Antibody variants against a Eubacteriales transporter

The target was a transporter from Eubacteriales: MYYYSQMPKPPKGPPPSFTPKKSSGSKLKLGPGPSPMAVDPGSIRFCLYKFTYIWLRDGRGFWTFLMYVGPRSVSGFRWQRNRWVFFGTDLRNIDSFFCK

The starting antibody Fv, numbered sequentially along each chain, was: VH: QVQLVESGGGVVRPGRSLRLSCAASGFTFSSYNMNWVRQAPGKGLEWVAYIKYDGSEKYYRDSVKGRFTISRDDSKNTLYLQMNSLRTEDTAVYYCARDLNDGSLLDYDDDNMSVWGLGTTVTVSS VL: DIVMTQSPLSLSVTPGEPASISCRSSQSLLHSFGVSALDWYLQKPGHSPQLLIYLTFLRDSGVPDRFSGSGSGTEYTLKISRVEAEDVGVYYCMQSASGRYTFGQGTKLEIK

The two are predicted to dock like this:
Amino acid sequence: MYYYSQMPKPPKGPPPSFTPKKSSGSKLKLGPGPSPMAVDPGSIRFCLYKFTYIWLRDGRGFWTFLMYVGPRSVSGFRWQRNRWVFFGTDLRNIDSFFCK
Amino acid sequence: QVQLVESGGGVVRPGRSLRLSCAASGFTFSSYNMNWVRQAPGKGLEWVAYIKYDGSEKYYRDSVKGRFTISRDDSKNTLYLQMNSLRTEDTAVYYCARDLNDGSLLDYDDDNMSVWGLGTTVTVSS
Amino acid sequence: DIVMTQSPLSLSVTPGEPASISCRSSQSLLHSFGVSALDWYLQKPGHSPQLLIYLTFLRDSGVPDRFSGSGSGTEYTLKISRVEAEDVGVYYCMQSASGRYTFGQGTKLEIK
């Protein structure tokens, strides 16, 4: 069972000052058929507790700090207007990601 | 400043209808999910209805489903609750409430009620 | 419907002392994001409710850090590390894990 056991705390400082090229990112693959979650969370799991740039399928892109990777979703903090705010998104919404 | 003001409450007999309004100001109304919550005299809080920022989703508590309709008019910055077939059990102060964050920017399905109006009183009695 | 049960229903606290309010749900409130969909609200006498804590742990803007939330699954706690006179009112937990949101019965906090 995957869950936050205590209050999550954001990173103390801002994310990297650069925006990675989408071509440098890794893709999340969606499987064929009716299942919305034919995605390999194992690859994005390597980004746990790292600054991770996420491109959503709706065209938005932003820096995050991932603290949870579940079977269908990720969560943690996203950088918005010079501060970290709690966020989560379904894996099906993610087009690609980059972490280092 | 962010403000919500309810109106349209009153005293009516069972079986009648009322329409509540909630006038919003100080924020981009069309970007926020909205709720109605009620509180019977001397009782606790009871959630009534929800509407998504774009109007695409509406949810109701079972006891009002089919009788109440939540709606929004973004050109007037106003949330509505149409209450039909009113019952004595519907007697309460009705609050409108706004989500914490801009709903069009949310990446998660958590709903809450950060900004509240002052409430409008609905009394249903014979 | 998910039933939310608060305890105690009434609490008298000496100023400066801690307070603790429990909330139990009839089923798990765990959200897909690894957090539970559990909020805490305060209604001060004569006022509209205000949000204190959302997603079990996260304080709303302007809420003092003496308020903290904890829990998982079906058991949740709101703690006030040092009660102040302004904390008087009725505290409610609420779940949004289902499509039909429900509040607990409320806990009235008073100053001794």
């Amino acid at each position: 069972m995957y869950y936050y056991s205590q209050m999550p705390k954001p990173p103390k400082g801002p994310p990297p000052s650069f925006t990675p090229k989408k071509s440098s990112g890794s893709k999340l693959k969606l499987g064929p058929g009716p299942s919305p979650m034919a995605v390999d969370p194992g690859s994005i799991r390597f980004c746990l507790y790292k600054f991770t740039y996420i491109w959503l399928r709706d065209g938005r892109g932003f820096w995050t700090f991932l603290m949870y990777v579940g079977p269908r979703s990720v969560s943690g903090f996203r950088w918005q207007r010079n501060r970290w705010v709690f966020f989560g998104t379904d894996l099906r919404n993610i087009d690609s990601f980059f972490c280092k | 400043q962010v403000q919500l003001v309810e109106s349209g409450g009153g005293v009516v007999r069972p079986g009648r209808s009322l329409r509540l309004s909630c006038a919003a100001s100080g924020f981009t109304f069309s970007s926020y999910n909205m709720n109605w919550v009620r509180q019977a005299p001397g009782k606790g809080l009871e959630w009534v209805a929800y509407i998504k920022y774009d109007g695409s989703e509406k949810y109701y508590r079972d006891s009002v489903k089919g009788r109440f309709t939540i709606s929004r008019d973004d050109s007037k910055n106003t949330l509505y609750l149409q209450m039909n077939s009113l019952r004595t059990e519907d007697t309460a102060v009705y609050y409108c409430a706004r989500d914490l964050n801009d709903g069009s920017l949310l990446d998660y399905d958590d709903d809450n009620m950060s900004v509240w109006g002052l409430g409008t009183t609905v009394t249903v009695s014979s | 419907d998910i039933v939310m049960t608060q305890s105690p229903l009434s609490l008298s606290v000496t100023p400066g002392e801690p307070a603790s309010i429990s909330c139990r749900s009839s089923q798990s409130l765990l959200h897909s994001f690894g957090v539970s969909a559990l909020d805490w609200y305060l209604q001060k006498p004569g006022h509209s409710p205000q949000l204190l804590i959302y997603l079990t742990f996260l304080r709303d803007s302007g809420v003092p850090d003496r308020f903290s939330g904890s829990g998982s699954g079906t058991e949740y706690t709101l703690k006030i590390s040092r009660v102040e006179a302004e904390d008087v009112g009725v505290y409610y937990c609420m779940q949004s894990a289902s499509g039909r949101y429900t509040f607990g019965q409320g806990t009235k906090l008073e100053i001794k």

All structures were computed, and every outcome came from comparing predicted interfaces rather than from measurement.

The first variant had valine in place of VL Leu30, which grazed target Met1 and Tyr3, and glutamate in place of VL Val35, which rested against target Tyr4 and Phe86. Placed in the starting design, our first parent, these mutations shifted predicted binding very unfavorably. No reliable pose emerged. A charge between aromatic rings may have been costly, though neither mutation was tested alone.

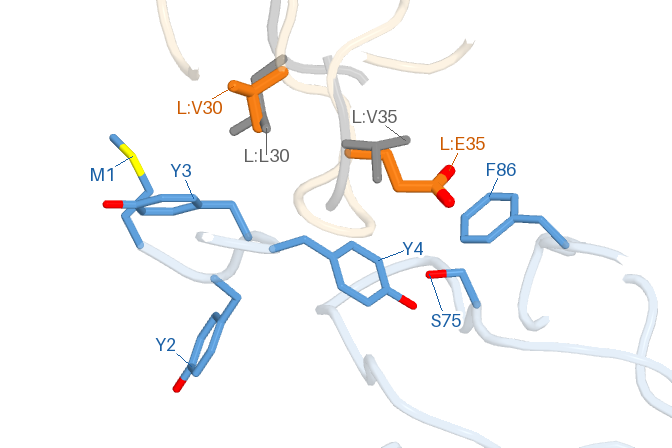
VL Val30 and Glu35 on the parent's pose near target Tyr3, Tyr4 and Phe86, with old side chains gray, new ones orange and target residues blue. Throughout, dashed lines are the polar contacts of just the one model drawn; the text counts only contacts that most of the models share.

Consider aspartate in place of VL Ser32, which made backbone hydrogen bonds with target Tyr68 and Ser73. It improved predicted binding, and this variant became the parent. The pose shifted, the aspartate only brushed Ser73, and VH Tyr108 lost its packing against target Phe86, so the contacts did not explain the gain.

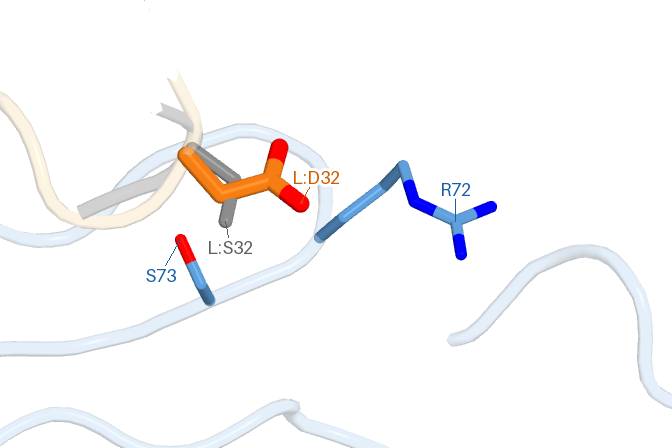
Aspartate in place of VL Ser32, near target Arg72 and Ser73.

Next came glutamine in place of VL Gly34, whose backbone bonded to that of target Tyr4, and methionine in place of VL Val35, which lay against target Tyr4 and Phe86. With these, the modelled hold loosened greatly, leaving no dependable pose. Perhaps the loop lacked room for longer side chains.

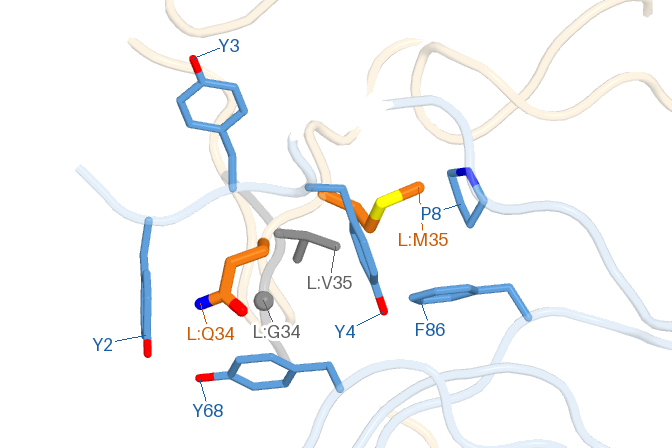
VL Gln34 and Met35, near target Tyr4, Tyr68 and Phe86.

Phenylalanine in place of VL Gly34 changed that same partner of target Tyr4 on its own. In the parent, it shifted predicted binding very unfavorably. The complex could not be placed with confidence, suggesting that glycine's small size or backbone freedom mattered.

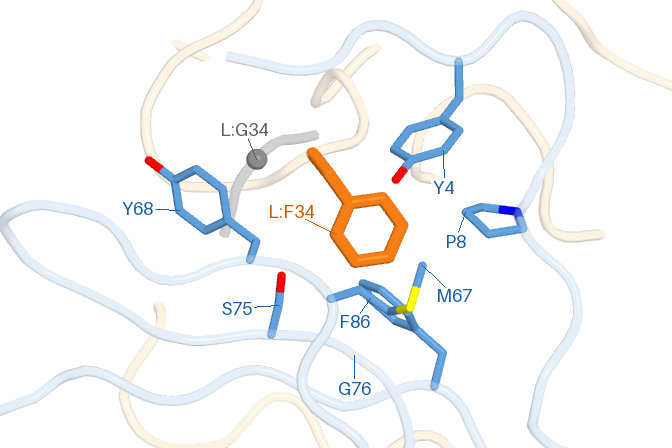
Phenylalanine in place of VL Gly34, near target Tyr4, Tyr68 and Phe86.

Take threonine in place of VH Leu106 and lysine in place of VL Leu30, where the leucines lay against target Phe87 and Tyr3, respectively. The pair greatly worsened predicted binding and left the pose uncertain. Either polar replacement might have been a poor partner for an aromatic ring.

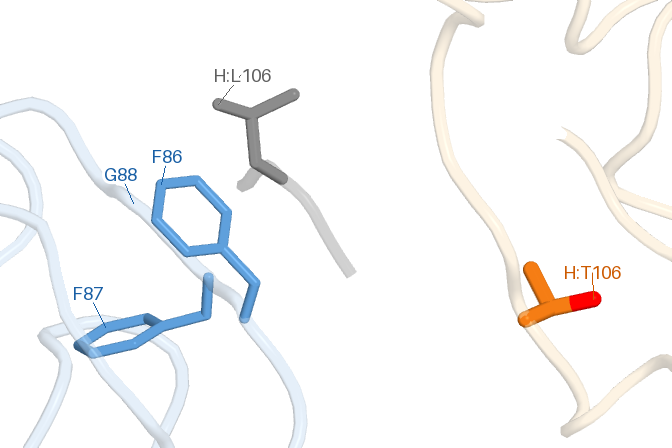
VH Thr106 on the parent's pose, near target Phe86 and Phe87.

Another variant had asparagine in place of VH Leu105, which skimmed target Arg60, Gly88 and Thr89, and lysine in place of VH Leu106, the neighbor of target Phe87. With both, the computed grip loosened sharply, and no trustworthy pose remained. Lost hydrophobic surface, or positive charge near the target's arginines, could have been responsible.

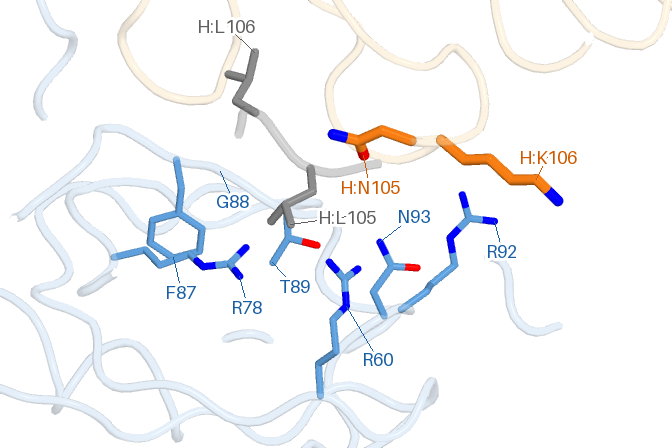
VH Asn105 and Lys106 on the parent's pose, near target Arg60, Arg78 and Phe87.

Threonine in place of VH Asp109, which lightly touched target Gln80, came with methionine in place of VL Gly34, the backbone partner of target Tyr4. Together they shifted expected binding very unfavorably, without a settled pose. Suspicion fell on losing the glycine, although the threonine could have contributed.

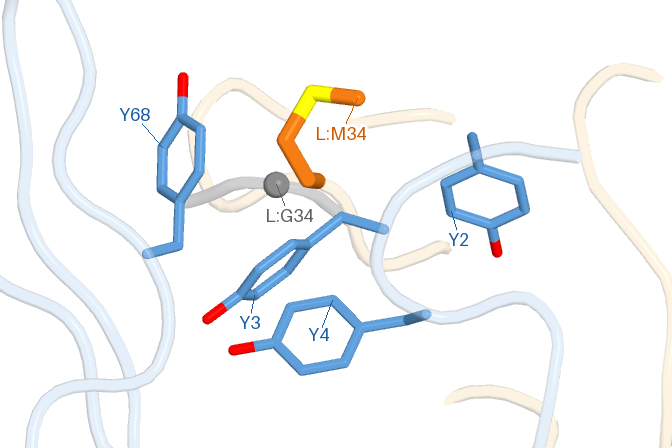
Methionine in place of VL Gly34, near target Tyr3, Tyr4 and Tyr68.

Now consider histidines in place of VH Ser104 and VL Phe57. The serine made backbone hydrogen bonds with target Thr89 and Asn93, while the phenylalanine lay against target Tyr4, Gln6, Met7 and Pro8. Predicted binding became far worse, with no credible pose. Crowding at the first site or weaker packing at the second was plausible.

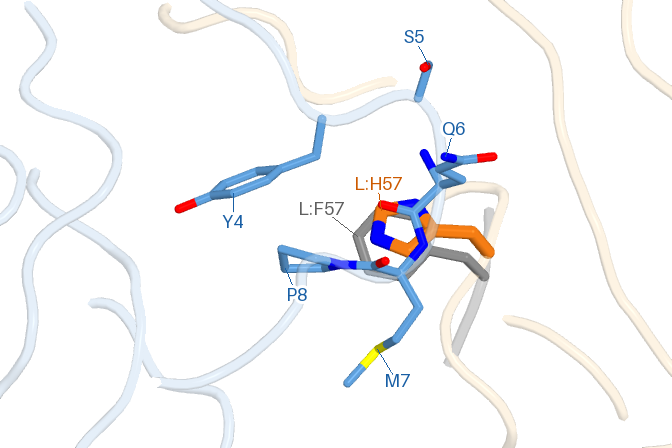
VL His57 on the parent's pose, near target Tyr4 through Pro8.

Then came lysine in place of VH Asp111 and serine in place of VL His31, neither of which had touched the target consistently. With these mutations the predicted hold tightened, and both were carried forward. The new residues made no lasting contact either, but VH Ser104 gained a hydrogen bond to target Arg60, and VL Phe33 gained packing against target Ser75. One or both mutations may have acted indirectly, through loop shape.

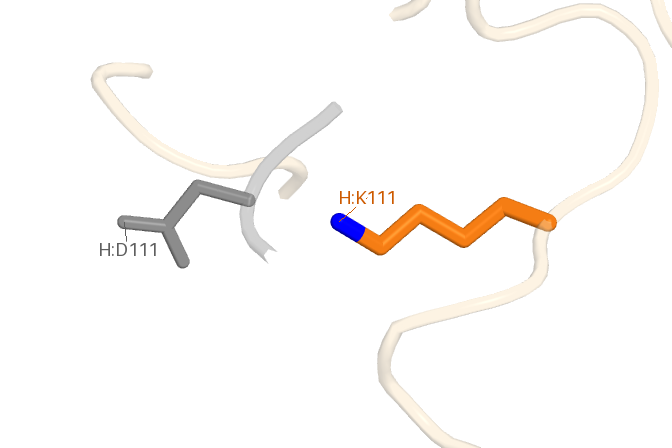
Lysine in place of VH Asp111, with the earlier binder laid onto the new pose and no target residue close enough to draw.

Aspartate in place of VH Tyr108 was paired with serine in place of VL Asp32. The tyrosine grazed target Val85 and Phe86, while VL Asp32 by now had a salt bridge to target Arg72 and a backbone hydrogen bond with target Ser73. Placed in the parent, the pair shifted predicted binding favorably, giving a new parent.

VH Asp108 formed salt bridges with target Arg81 and Arg83, and the restored VL Ser32 hydrogen-bonded to target Ser73. VH Ser104 gained a hydrogen bond to target Asn93, and VH Leu105 and Leu106 gained backbone hydrogen bonds with target Gly88 and Arg78, respectively. The previous variant's two added contacts disappeared, as did VL Val35's packing against target Tyr4. An acid facing two arginines plausibly anchored the VH loop, but could not take sole credit.

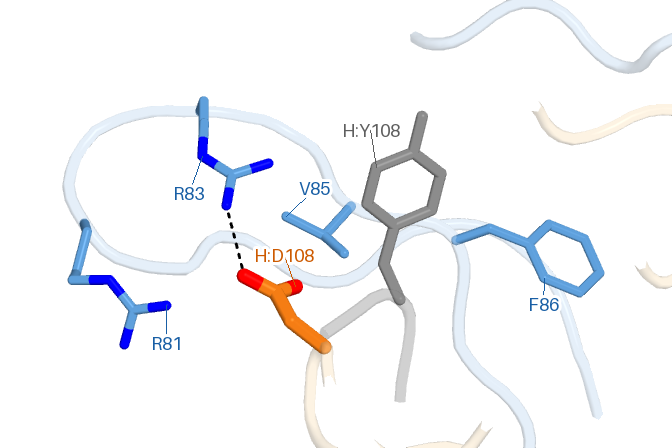
Aspartate in place of VH Tyr108, near target Arg81, Arg83, Val85 and Phe86.

Consider, in this new parent, aspartate in place of VL Ser32, the hydrogen-bonding partner of target Ser73. It made predicted binding far worse and yielded no reliable pose. The same mutation had helped earlier, so its effect depended on context. Apparently the arrangement with VH Asp108 needed the serine.

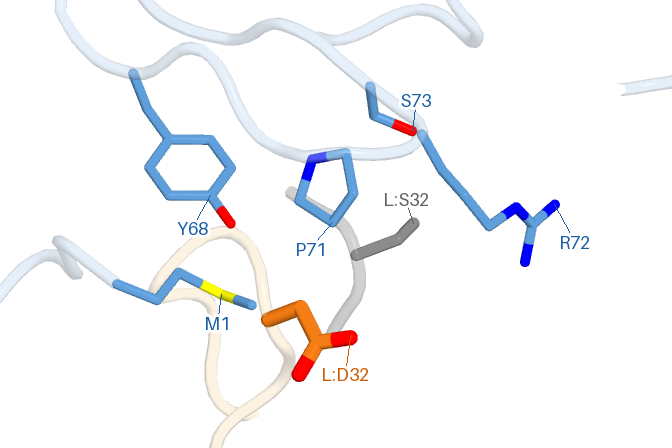
VL Asp32 on the parent's pose, near target Tyr68, Arg72 and Ser73.

Tyrosines went in place of VH Ser104, which hydrogen-bonded to target Thr89 and Asn93, and VL Phe57, which lay against target Tyr4 and Gln6 through Pro8. With them, the modelled hold loosened drastically and the pose was unresolved. A ring replacing serine was the larger change, but even the added hydroxyl at VL position 57 might have interfered.

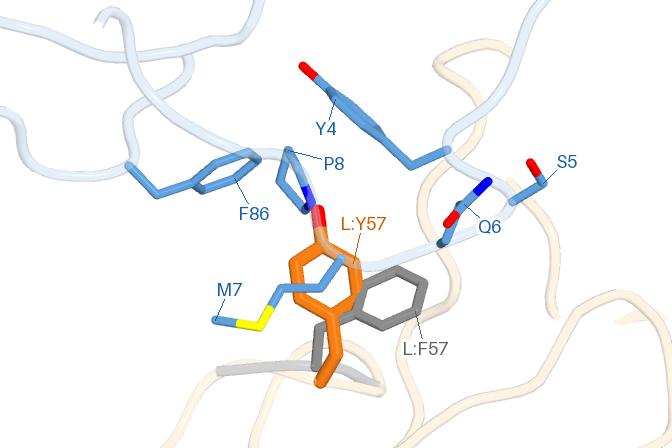
VL Tyr57 on the parent's pose, near target Tyr4 through Pro8 and Phe86.

Phenylalanine in place of VL Leu55, which leaned on target Phe86, left predicted binding about where it was, and the parent was retained. The new ring found no steady partner, while VL Val35 regained its packing against target Tyr4. Those changes may have offset each other.

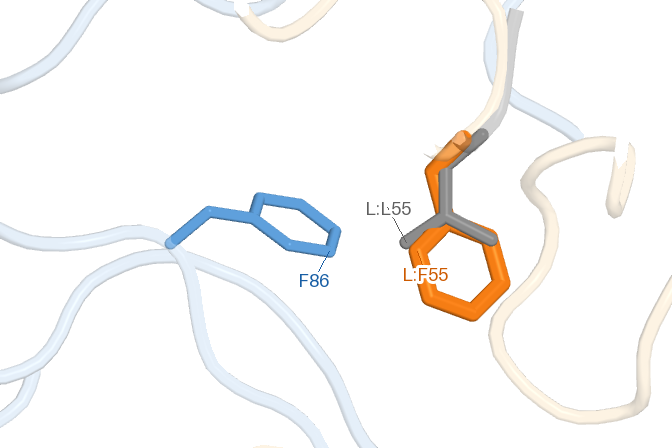
Phenylalanine in place of VL Leu55, near target Phe86.

Take alanine in place of VH Leu106, whose backbone bonded to target Arg78, and glutamine in place of VL Ser32, which bonded to target Ser73. They greatly worsened computed binding, with no convincing pose. Alanine could in principle keep a backbone bond, so leucine's bulk may have supported the loop, or glutamine may have been too long.

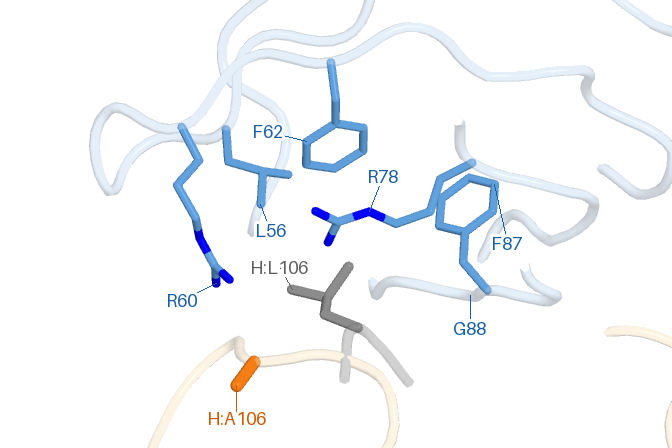
VH Ala106 on the parent's pose, near target Phe62, Arg78 and Phe87.

Next was phenylalanine in place of VH Asp109, which had no persistent target contact in this parent. With it, the predicted hold loosened. The ring settled against target Phe86, Phe87 and Gly88, but VH Leu105 left Phe87 and Gly88 for target Asp58 and Asn93, and VH Ser104 lost its bond to that asparagine. The new packing seemingly displaced more useful contacts.

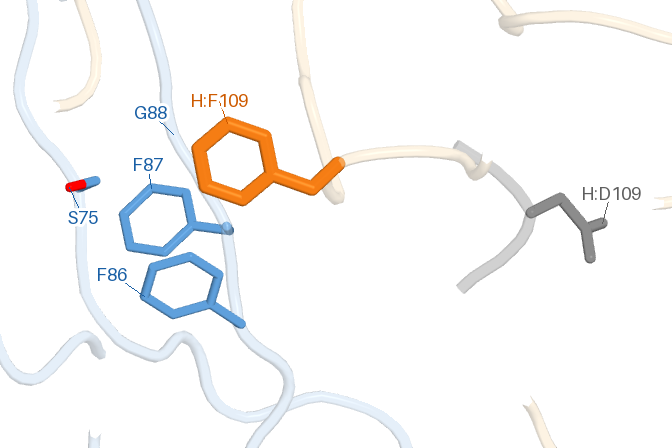
VH Phe109 near target Phe86, Phe87 and Gly88, with the parent laid onto the new pose.

Aspartate in place of VL Phe57, the ring against target Tyr4, Gln6, Met7 and Pro8, shifted expected binding very unfavorably. No dependable pose was found. A short, charged side chain probably could not replace a broad ring on that largely nonpolar patch.

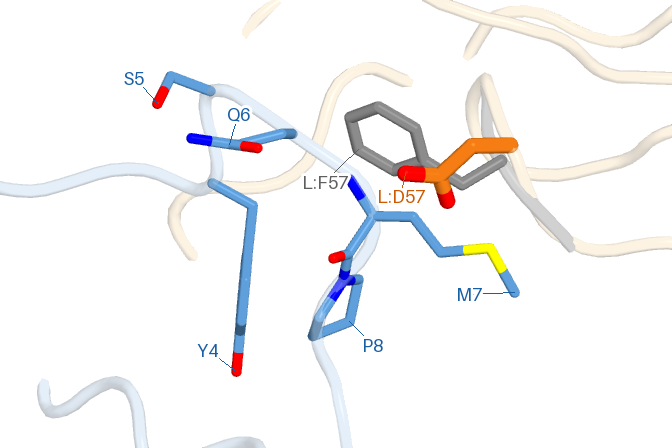
VL Asp57 on the parent's pose, near target Tyr4 through Pro8.

Consider proline in place of VH Ser104, which lay against target Thr89 and hydrogen-bonded to it and to target Asn93. It greatly worsened predicted binding, leaving the pose in doubt. Proline lacks both a hydroxyl and a backbone amide hydrogen, and its rigidity may also have distorted the loop.

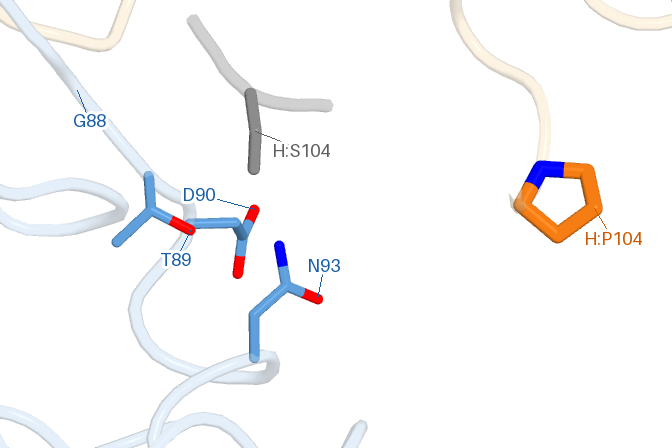
VH Pro104 on the parent's pose, near target Thr89 and Asn93.

Methionine in place of VH Leu105 came with tyrosine in place of VL Gly34. The leucine touched target Phe87 and paired backbones with target Gly88, as the glycine did with target Tyr4. With these mutations, the modelled hold loosened greatly. In a shifted pose, the tyrosine kept the backbone bond and met target Tyr3 and Tyr68, while the methionine met target Leu56, Thr89 and Asn93. VH Asp108 lost both salt bridges, and VH Leu106 its bond to target Arg78. Accommodating either newcomer may have pulled the VH loop off these anchors.

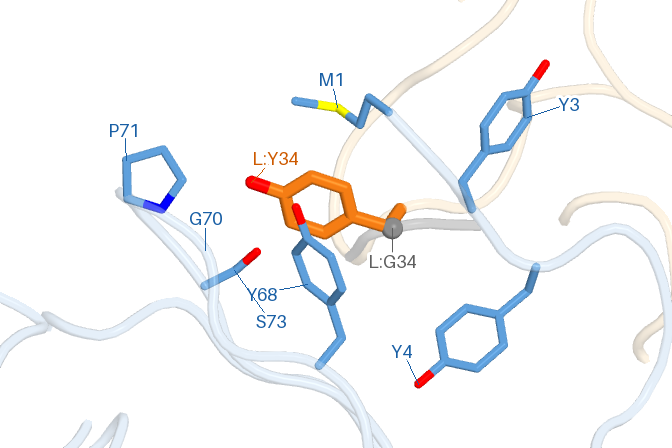
Tyrosine in place of VL Gly34, near target Tyr3, Tyr4 and Tyr68.

The best design overall was therefore the tenth variant: VH: QVQLVESGGGVVRPGRSLRLSCAASGFTFSSYNMNWVRQAPGKGLEWVAYIKYDGSEKYYRDSVKGRFTISRDDSKNTLYLQMNSLRTEDTAVYYCARDLNDGSLLDDDDKNMSVWGLGTTVTVSS VL: DIVMTQSPLSLSVTPGEPASISCRSSQSLLSSFGVSALDWYLQKPGHSPQLLIYLTFLRDSGVPDRFSGSGSGTEYTLKISRVEAEDVGVYYCMQSASGRYTFGQGTKLEIK

It carried aspartate in place of VH Tyr108, lysine in place of VH Asp111 and serine in place of VL His31. Its predicted binding was far better than the starting design's, and its interface was modelled with confidence.

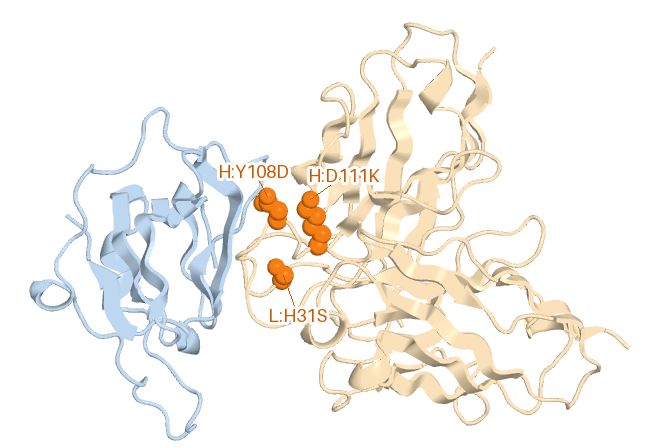
The whole final complex, with the target pale blue, the binder pale orange and the side chains that differ from the start as orange spheres.

So what did this target want? In the third VH loop, the predictions favored a small hydrogen-bonding serine at 104 for target Thr89 and Asn93, leucines at 105 and 106 with backbone bonds to target Gly88 and Arg78, and an acid at 108 facing target Arg81 and Arg83. That acid was favored in company with VL Ser32. VH Lys111 and VL Ser31 were favored as a pair, without steady contacts of their own.

In VL, the predictions favored glycine at 34 against the backbone of target Tyr4, and phenylalanine at 57 along the stretch from there to Pro8. Hydrophobic VL Val35, Leu55 and Leu58 gathered around target Phe86, with phenylalanine tolerated at 55, and VL Phe33, never varied, lay against target Ser73, Gly88 and Thr89. The predictions argued against bulk at VL 34, an acid at VL 57, aspartate at VL 32 alongside VH Asp108, proline at VH 104, and extra packing bought at the expense of the VH loop's hydrogen bonds and salt bridges.